# Substitutions in a nanobody against an Actinomycetaceae RES domain-containing protein

The starting design was a 112-residue nanobody (VHH), modelled against a patch of helices and loops on a RES domain-containing protein from Actinomycetaceae. All structures and outcomes described here were computed, and none was measured.

Target sequence: MDFADRLAEVLYDAWGMKVTGSFAAAGGVVFNPGVFAVPHEEASYQEGVYSFYYCERASRGAALFQTTNRQVFDHCVLQYYGNPLRSRYGFPELTLGNAASIRSGWAMTHTDSSLRHDYLGIRSDDGNFYPCETSDFRLLAGLSHVVEYSPLDVLECYLREDAAPLLSQWLSKPAG

Starting nanobody: EVQLVESGGGLVQAGGSLRLSCVASGITVSSSIMAWYRQPPGNERDWVATIYRSRIDYADSVKGRFTVSRDNAKNTLYLQMNSLEPEDTATYYCWDFTRNIWGQGTLVTVSS

Backbone model:
């Protein structure tokens, strides 16, 4: 079972969410919560770019993130749903992508400006570039820790209470 | 048939060292996500370290004292444990995450 099918199965199990459509279809992929008039998510693939959107009723907002790399896209979608899924199953939250720093030796790439602008992606300590255009630096910080794993393997760790073995280091401790 | 067999456990004084081995058959450890766990007496299993290709991650409690390595020719994963403390007393397991297969474990006892 590939990542997309597995994630769709998990989202349905967690919330009755129906993931419909396809990147080949004009409407793209729709993450349908099954309740009329509530916000939902959509994804598209146009001109070589995967995009993920938060949608209210009749309107897409700006893309939450965009990338030309499918594995990056899958990881970013997973991070979007990750802690909500853990909460639904009664599991401790992960601090991955929280205020945590980008992985040591990795760097975020952004426009040269005195003010923060959209990020373009991350660069590994080996010099590999993972394109991910977003304004969410927490998304990029989390991505730097997981992008080298398959999204499916990371998903299966999100679904374990102990998040083992890939995500255990970000398991939150109970508040005192 | 996939099997993981740990060895190298024993009794050691605090401050000492041990090297654990996990010999795998039926899988290739160099391409698998492998982990070390430990279970202290009367407690749950705790994550110790994970290795995948060139990436190795450690639990905070063992960083700087424990080192994971791999011998691909022998299809064997190692855990070098230095500066051992009584709190490291546990049964140590290796785990193939992809197949969800555990070894039988090897007991490490650290005396003060």
């Amino acid at each position: 079972m590939d990542f997309a099918d597995r994630l769709a199965e998990v989202l349905y199990d967690a919330w009755g969410m129906k993931v419909t459509g396809s990147f080949a279809a004009a409407g793209g992929v729709v993450f349908n919560p099954g309740v009329f008039a509530v916000p939902h998510e959509e994804a598209s693939y146009q001109e070589g770019v995967y995009s993920f959107y938060y949608c209210e009723r009749a309107s897409r907002g700006a893309a939450l993130f965009q990338t030309t790399n499918r594995q990056v896209f899958d990881h970013c979608v997973l991070q979007y749903y990750g802690n909500p899924l853990r909460s639904r199953y009664g599991f401790p939250e992960l601090t991955l992508g929280n205020a945590a720093s980008i992985r040591s030796g990795w760097a975020m790439t952004h426009t040269d400006s005195s003010l923060r602008h959209d990020y373009l992606g991350i660069r590994s300590d080996d010099g590999n570039f993972y394109p991910c255009e977003t304004s969410d630096f927490r998304l990029l910080a989390g991505l730097s820790h997981v992008v080298e794993y398959s999204p499916l393997d990371v998903l299966e760790c999100y679904l374990r209470e102990d998040a083992a073995p890939l995500l255990s280091q970000w398991l939150s401790k109970p508040a005192g | 048939e996939v099997q993981l067999v740990e060895s190298g456990g024993g009794l050691v004084q605090a401050g000492g060292s041990l090297r654990l081995s996990c010999v795998a058959s039926g899988i290739t450890v160099s391409s698998s996500i492998m982990a070390w766990y430990r279970q202290p007496p009367g407690n749950e299993r705790d994550w110790v370290a994970t290795i995948y290709r060139s990436r190795i991650d450690y639990a905070d409690s063992v960083k700087g004292r424990f080192t994971v390595s791999r011998d691909n020719a022998k299809n064997t994963l190692y855990l070098q444990m230095n500066s051992l403390e009584p709190e490291d007393t546990a049964t140590y397991y290796c785990w193939d995450f992809t197949r969800n297969i555990w070894g039988q474990g090897t007991l490490v006892t650290v005396s003060s």

Residues are numbered sequentially along each chain, not by an antibody scheme. In CDR1, I33 lay against target D153 and L166. In CDR2, T50 hydrogen-bonded to the backbone of target P165, while Y52 and R55 met target Y149. In CDR3, W95 and F97 both touched target P165. Framework residues Y37 and W47 reached target A164 and S168/Q169, respectively. Each variant was built on and compared with the baseline, meaning the best design so far.

## 1. I33F/Y52V/W95F

Binder I33 had touched target D153 and L166, Y52 target Y149, and W95 target R160, A164 and P165. The variant scored far below the baseline and could not be placed reliably. Crowding at 33 or lost aromatic surface at 52 and 95 may have been responsible.

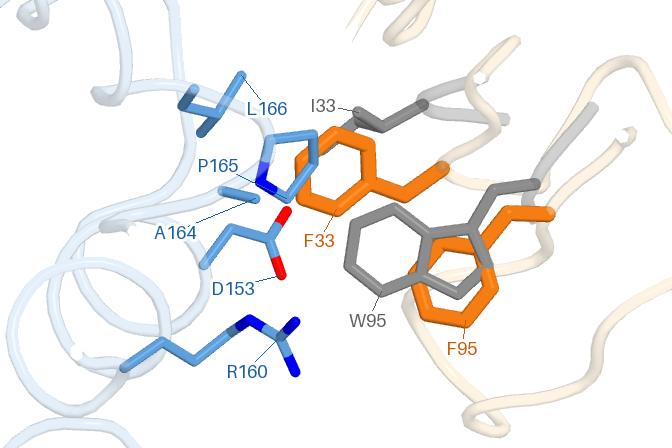
I33F and W95F, with old side chains gray, new ones orange, and target D153, R160, P165 and L166 blue. Here and below, any dashes link polar atoms that lie close in one sampled model; only those that persist from model to model count as bonds in the text.

## 2. S31T/S32A/T98R

None of the replaced residues had made a consistent target contact. The combination was predicted to improve binding and became the baseline. R98 formed a salt bridge with target D153, while T31 and A32 stayed unengaged. Charge pairing was the likeliest explanation, although T98R was not tested alone.

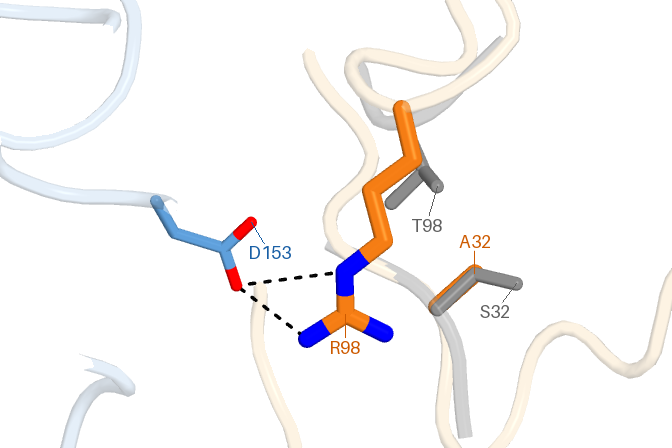
T98R and S32A, shown with target D153.

## 3. A32S/D57E/R98N

Binder A32 had lacked a regular partner, D57 had hydrogen-bonded to target Q169, and R98 had paired with target D153. This was a far poorer predicted binder, with no dependable pose. Asparagine cannot form a salt bridge, but the starting design had docked without that one, so the longer glutamate may also have mattered.

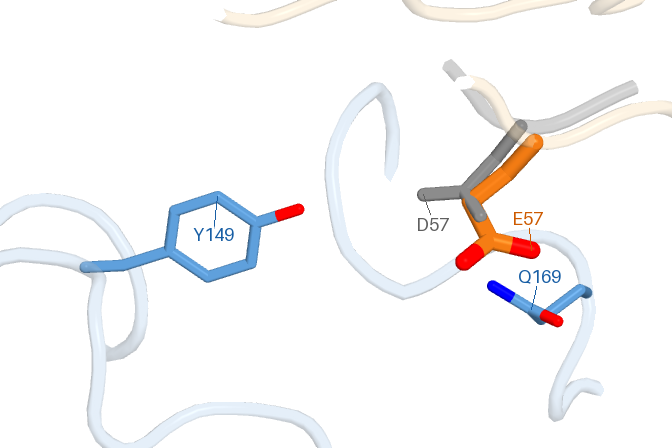
D57E, shown with target Y149 and Q169.

## 4. A35I/T50V/R55K

Binder A35 had grazed target P165, and T50 had bonded to that proline's backbone. R55 had hydrogen-bonded to target Y149 and the H145 backbone, close to the like charge of target R103. The variant was far inferior by the score, and its placement was uncertain. Valine lacks threonine's hydroxyl and lysine lacks arginine's guanidinium, so lost hydrogen bonds were plausible causes, as was added bulk at 35.

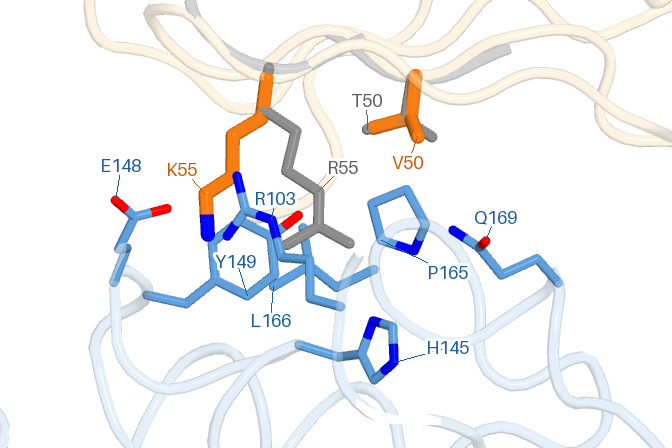
R55K and T50V laid onto the baseline pose, with target R103, H145, Y149 and P165.

## 5. F97L

The F97 ring had rested on target D153, C157 and P165. Leucine was predicted to impair binding severely, and no clear pose emerged. Hydrophobicity alone was apparently insufficient here, perhaps because leucine lacks the broad, flat face of a ring.

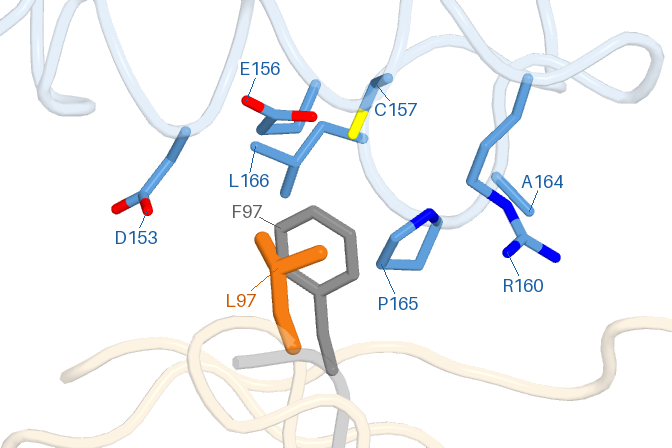
F97L, shown with target D153, C157 and P165.

## 6. M34L

M34, in CDR1, had made no lasting contact with the target. The variant scored above the baseline and was carried forward. L34 made none either, so contacts did not explain the gain. This position usually points into the nanobody core, where leucine might have steadied the loop.

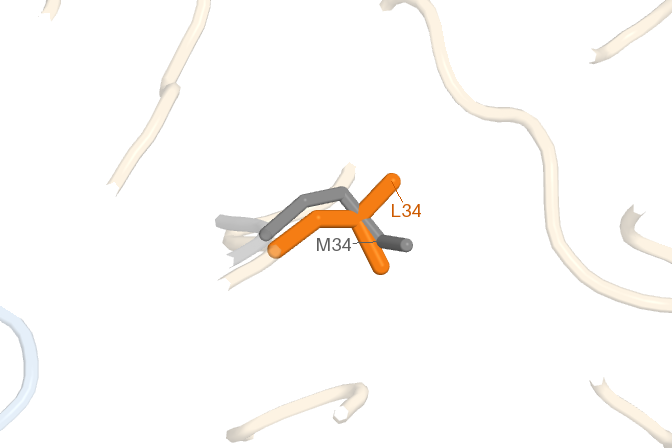
M34L, with no target residue near enough to draw.

## 7. F97H

In the current baseline, F97 had lain against target D153, E156, C157 and P165. Histidine gave a much poorer predicted binder, without a trustworthy pose. Its smaller, more polar ring probably suited the target's cysteine and proline less well.

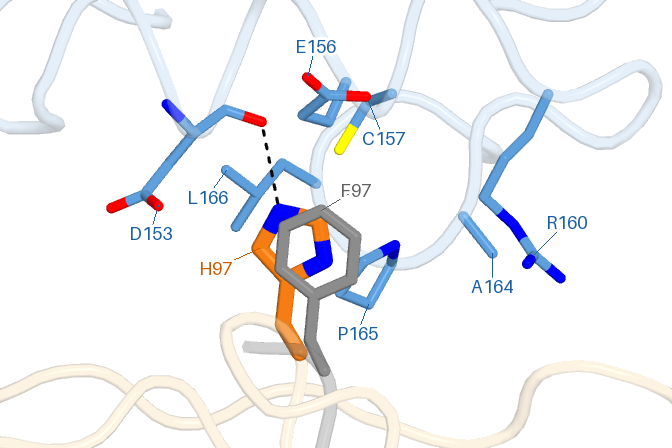
F97H, shown with target D153, E156, C157 and P165.

## 8. Y52E

Binder Y52 had leaned on target Y149. The variant scored far below the baseline, and its interface was unresolved. Glutamate removed an aromatic contact and put negative charge near an already acidic surface, either of which could have been costly.

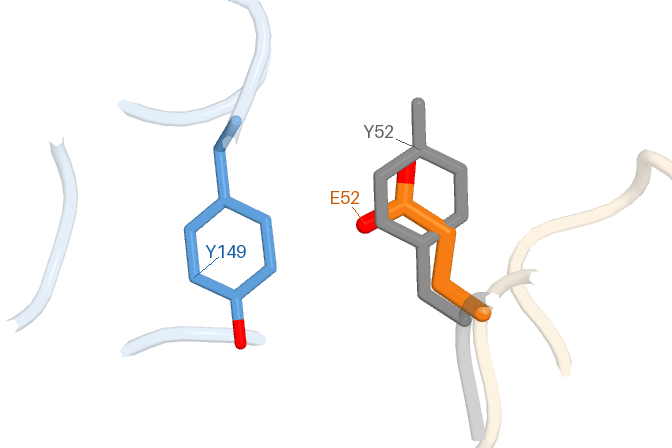
Y52E, shown with target Y149.

## 9. I33H/W95D/F97W

All three original residues had touched target P165, with I33 also reaching target L166, W95 target R160, and F97 target C157. The substitutions were predicted to impair binding greatly, and no reliable arrangement was found. Reshaping this nonpolar cluster probably cost more than aspartate could gain near target R160.

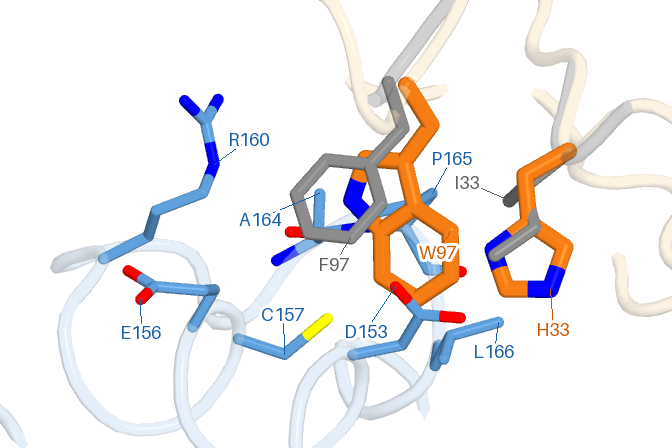
F97W and I33H laid onto the baseline pose, with target D153, C157, P165 and L166.

## 10. T50P/Y52W/F97T

Binder T50 and F97 had both contacted target P165, and Y52 had met target Y149. By the score, the variant was greatly inferior, and its position stayed undefined. Possible causes included the lost hydroxyl at 50, backbone strain from proline, extra bulk at 52 and the missing ring at 97.

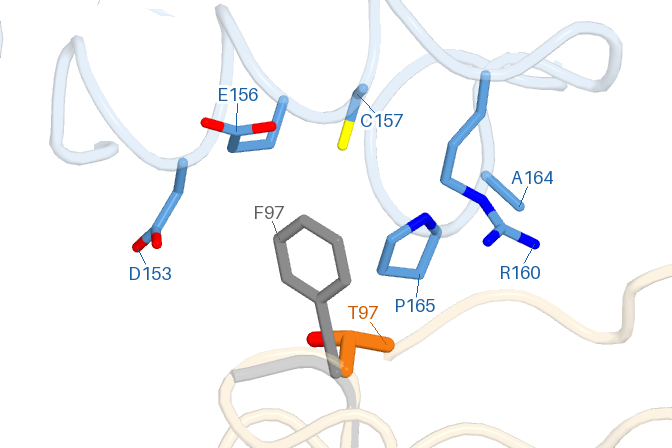
F97T laid onto the baseline pose, with target D153, C157 and P165.

## 11. I33Y

Binder I33 had nestled against target D153, P165 and L166. Tyrosine made a far poorer predicted binder that could not be docked with confidence. The space probably suited a compact aliphatic side chain, consistent with the combinations containing phenylalanine or histidine there.

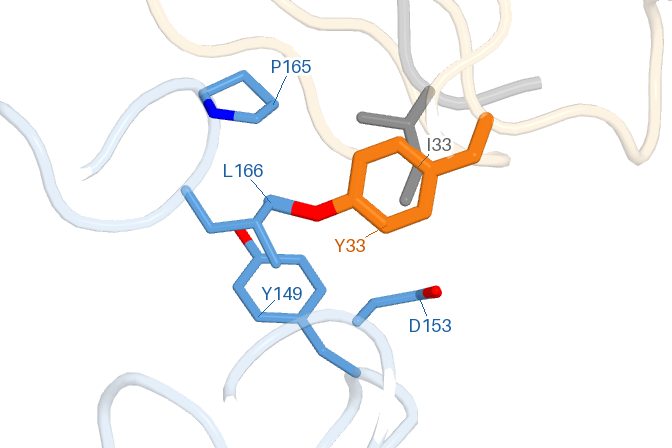
I33Y, shown with target Y149, D153, P165 and L166.

## 12. T28N/I56L/D57L

Binder T28 and I56 had lacked persistent contacts, whereas D57 had hydrogen-bonded to target Q169. This variant scored far above the baseline and replaced it. L57 now lay against target L166, while N28 and L56 remained unengaged. Exchanging a polar bond for leucine-to-leucine packing probably helped by shielding nonpolar surface from water.

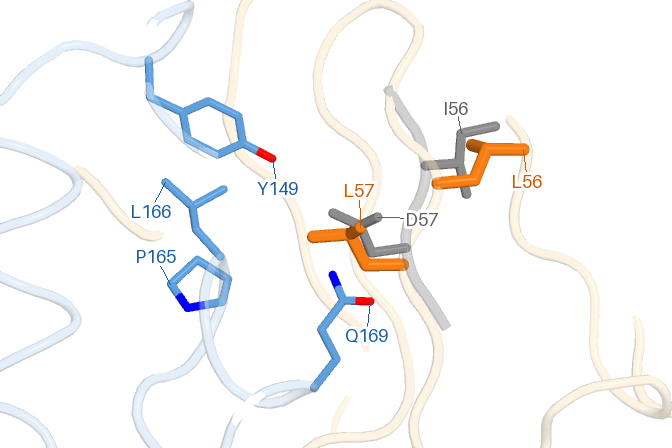
D57L and I56L, shown with target L166 and Q169.

## 13. Y52S/L57P/R98H

Binder Y52, L57 and R98 had engaged target Y149, L166 and D153, respectively. Together, the substitutions were predicted to impair binding substantially. S52 only brushed target Y149, P57 skimmed target P165 and Q169, and H98 met target D153 with a hydrogen bond in place of the salt bridge. Elsewhere, I33 lost its contact with target D153 and R55 its hydrogen bond to target Y149, suggesting a wider loosening.

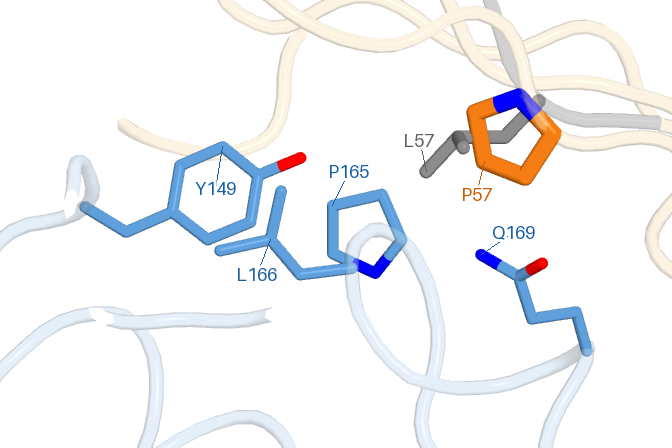
L57P, shown with target P165, L166 and Q169.

## 14. T50A/Y52L/R98P

Binder T50 had bonded to the target P165 backbone, Y52 had touched target Y149, and R98 had paired with target D153. The result was far inferior by the score and had no settled pose. Losing a hydroxyl, a ring and a charge at once probably removed too many anchors, and proline may have distorted CDR3.

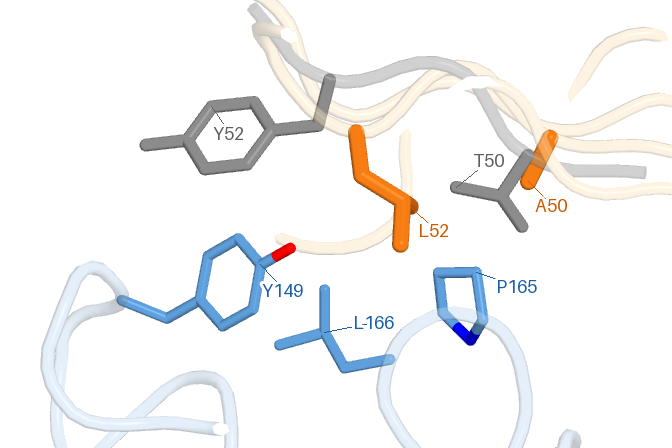
Y52L and T50A, shown with target Y149, P165 and L166.

## 15. L57D

Binder L57, which had rested on target L166, was returned to aspartate. The variant scored below the baseline. D57 regained its hydrogen bond to target Q169 but did not keep the L166 contact. This reversal isolated a benefit of leucine, plausibly because aspartate is costly to strip of water. The drop was less marked than the gain in variant 12, so N28 or L56 may also have contributed there.

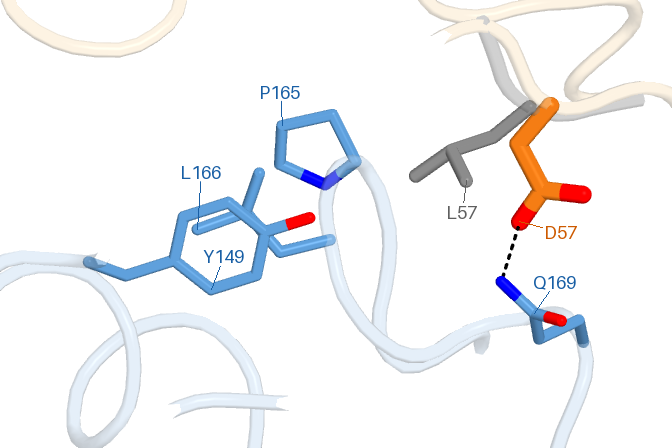
L57D, shown with target L166 and Q169.

## 16. F97N

Binder F97 had spanned target D153, E156 and C157 on the helix and P165 in the loop. Asparagine was predicted to impair binding sharply, leaving the pose uncertain. A small polar amide presumably could not fill the space left by the phenyl ring.

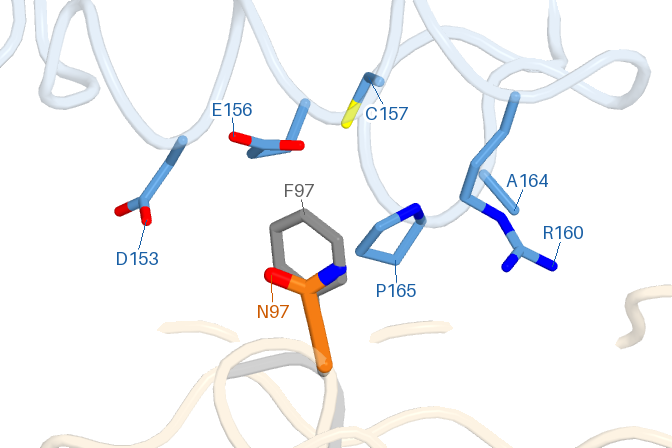
F97N, shown with target D153, E156, C157 and P165.

## 17. Y52H/R55Y/R98I

Binder Y52 and R55 had both contacted target Y149, and R55 and R98 had formed salt bridges with target E148 and D153, respectively. The variant was a much poorer predicted binder, with no convincing placement. Removing both positive charges probably spoiled the match to these acidic residues, though the three effects could not be separated.

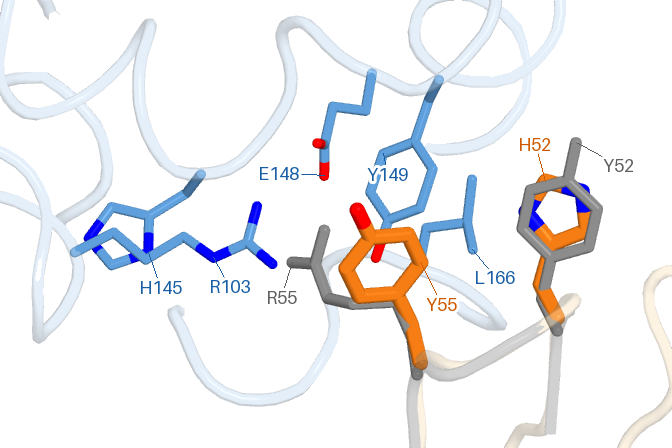
R55Y and Y52H laid onto the baseline pose, with target R103, H145, E148 and Y149.

## The final design

The best design was variant 12, which carried T28N/S31T/S32A/M34L/I56L/D57L/T98R. It scored far above the starting design, and its interface was predicted with confidence.

Final nanobody: EVQLVESGGGLVQAGGSLRLSCVASGINVSTAILAWYRQPPGNERDWVATIYRSRLLYADSVKGRFTVSRDNAKNTLYLQMNSLEPEDTATYYCWDFRRNIWGQGTLVTVSS

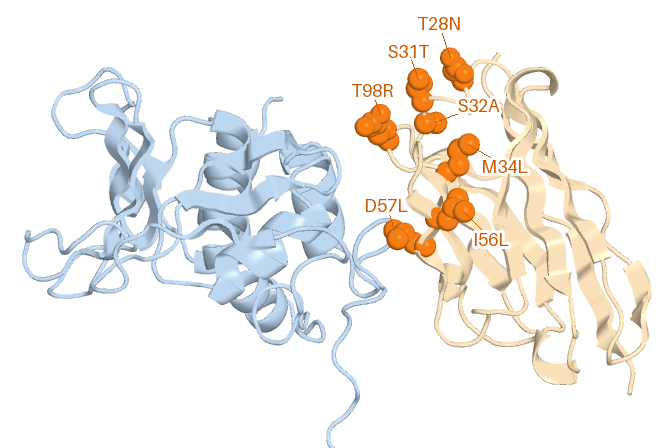
The final complex, with the target pale blue, the binder pale orange and side chains that differ from the start as orange spheres.

## What this target wants from a binder

The predictions favored nonpolar cover over target P165 and L166, supplied by the binder's compact I33, aromatic W95 and F97, and aliphatic L57. They also favored binder Y52 against target Y149. Single substitutions supported the choices at 33, 52, 57 and 97.

Around that core, the favored designs kept the T50 hydroxyl for the target P165 backbone, and arginines at 55 and 98 for target E148 and D153. These positions, like 95, were changed only in combinations, so their individual roles were less certain. Framework Y37, which ended up hydrogen-bonded to target R160 and D162, and W47, against target A164 and S168, were never varied.

The predictions argued against rings at binder position 33, glutamate at 52, acidic residues at 57, and every replacement tried for F97, including leucine.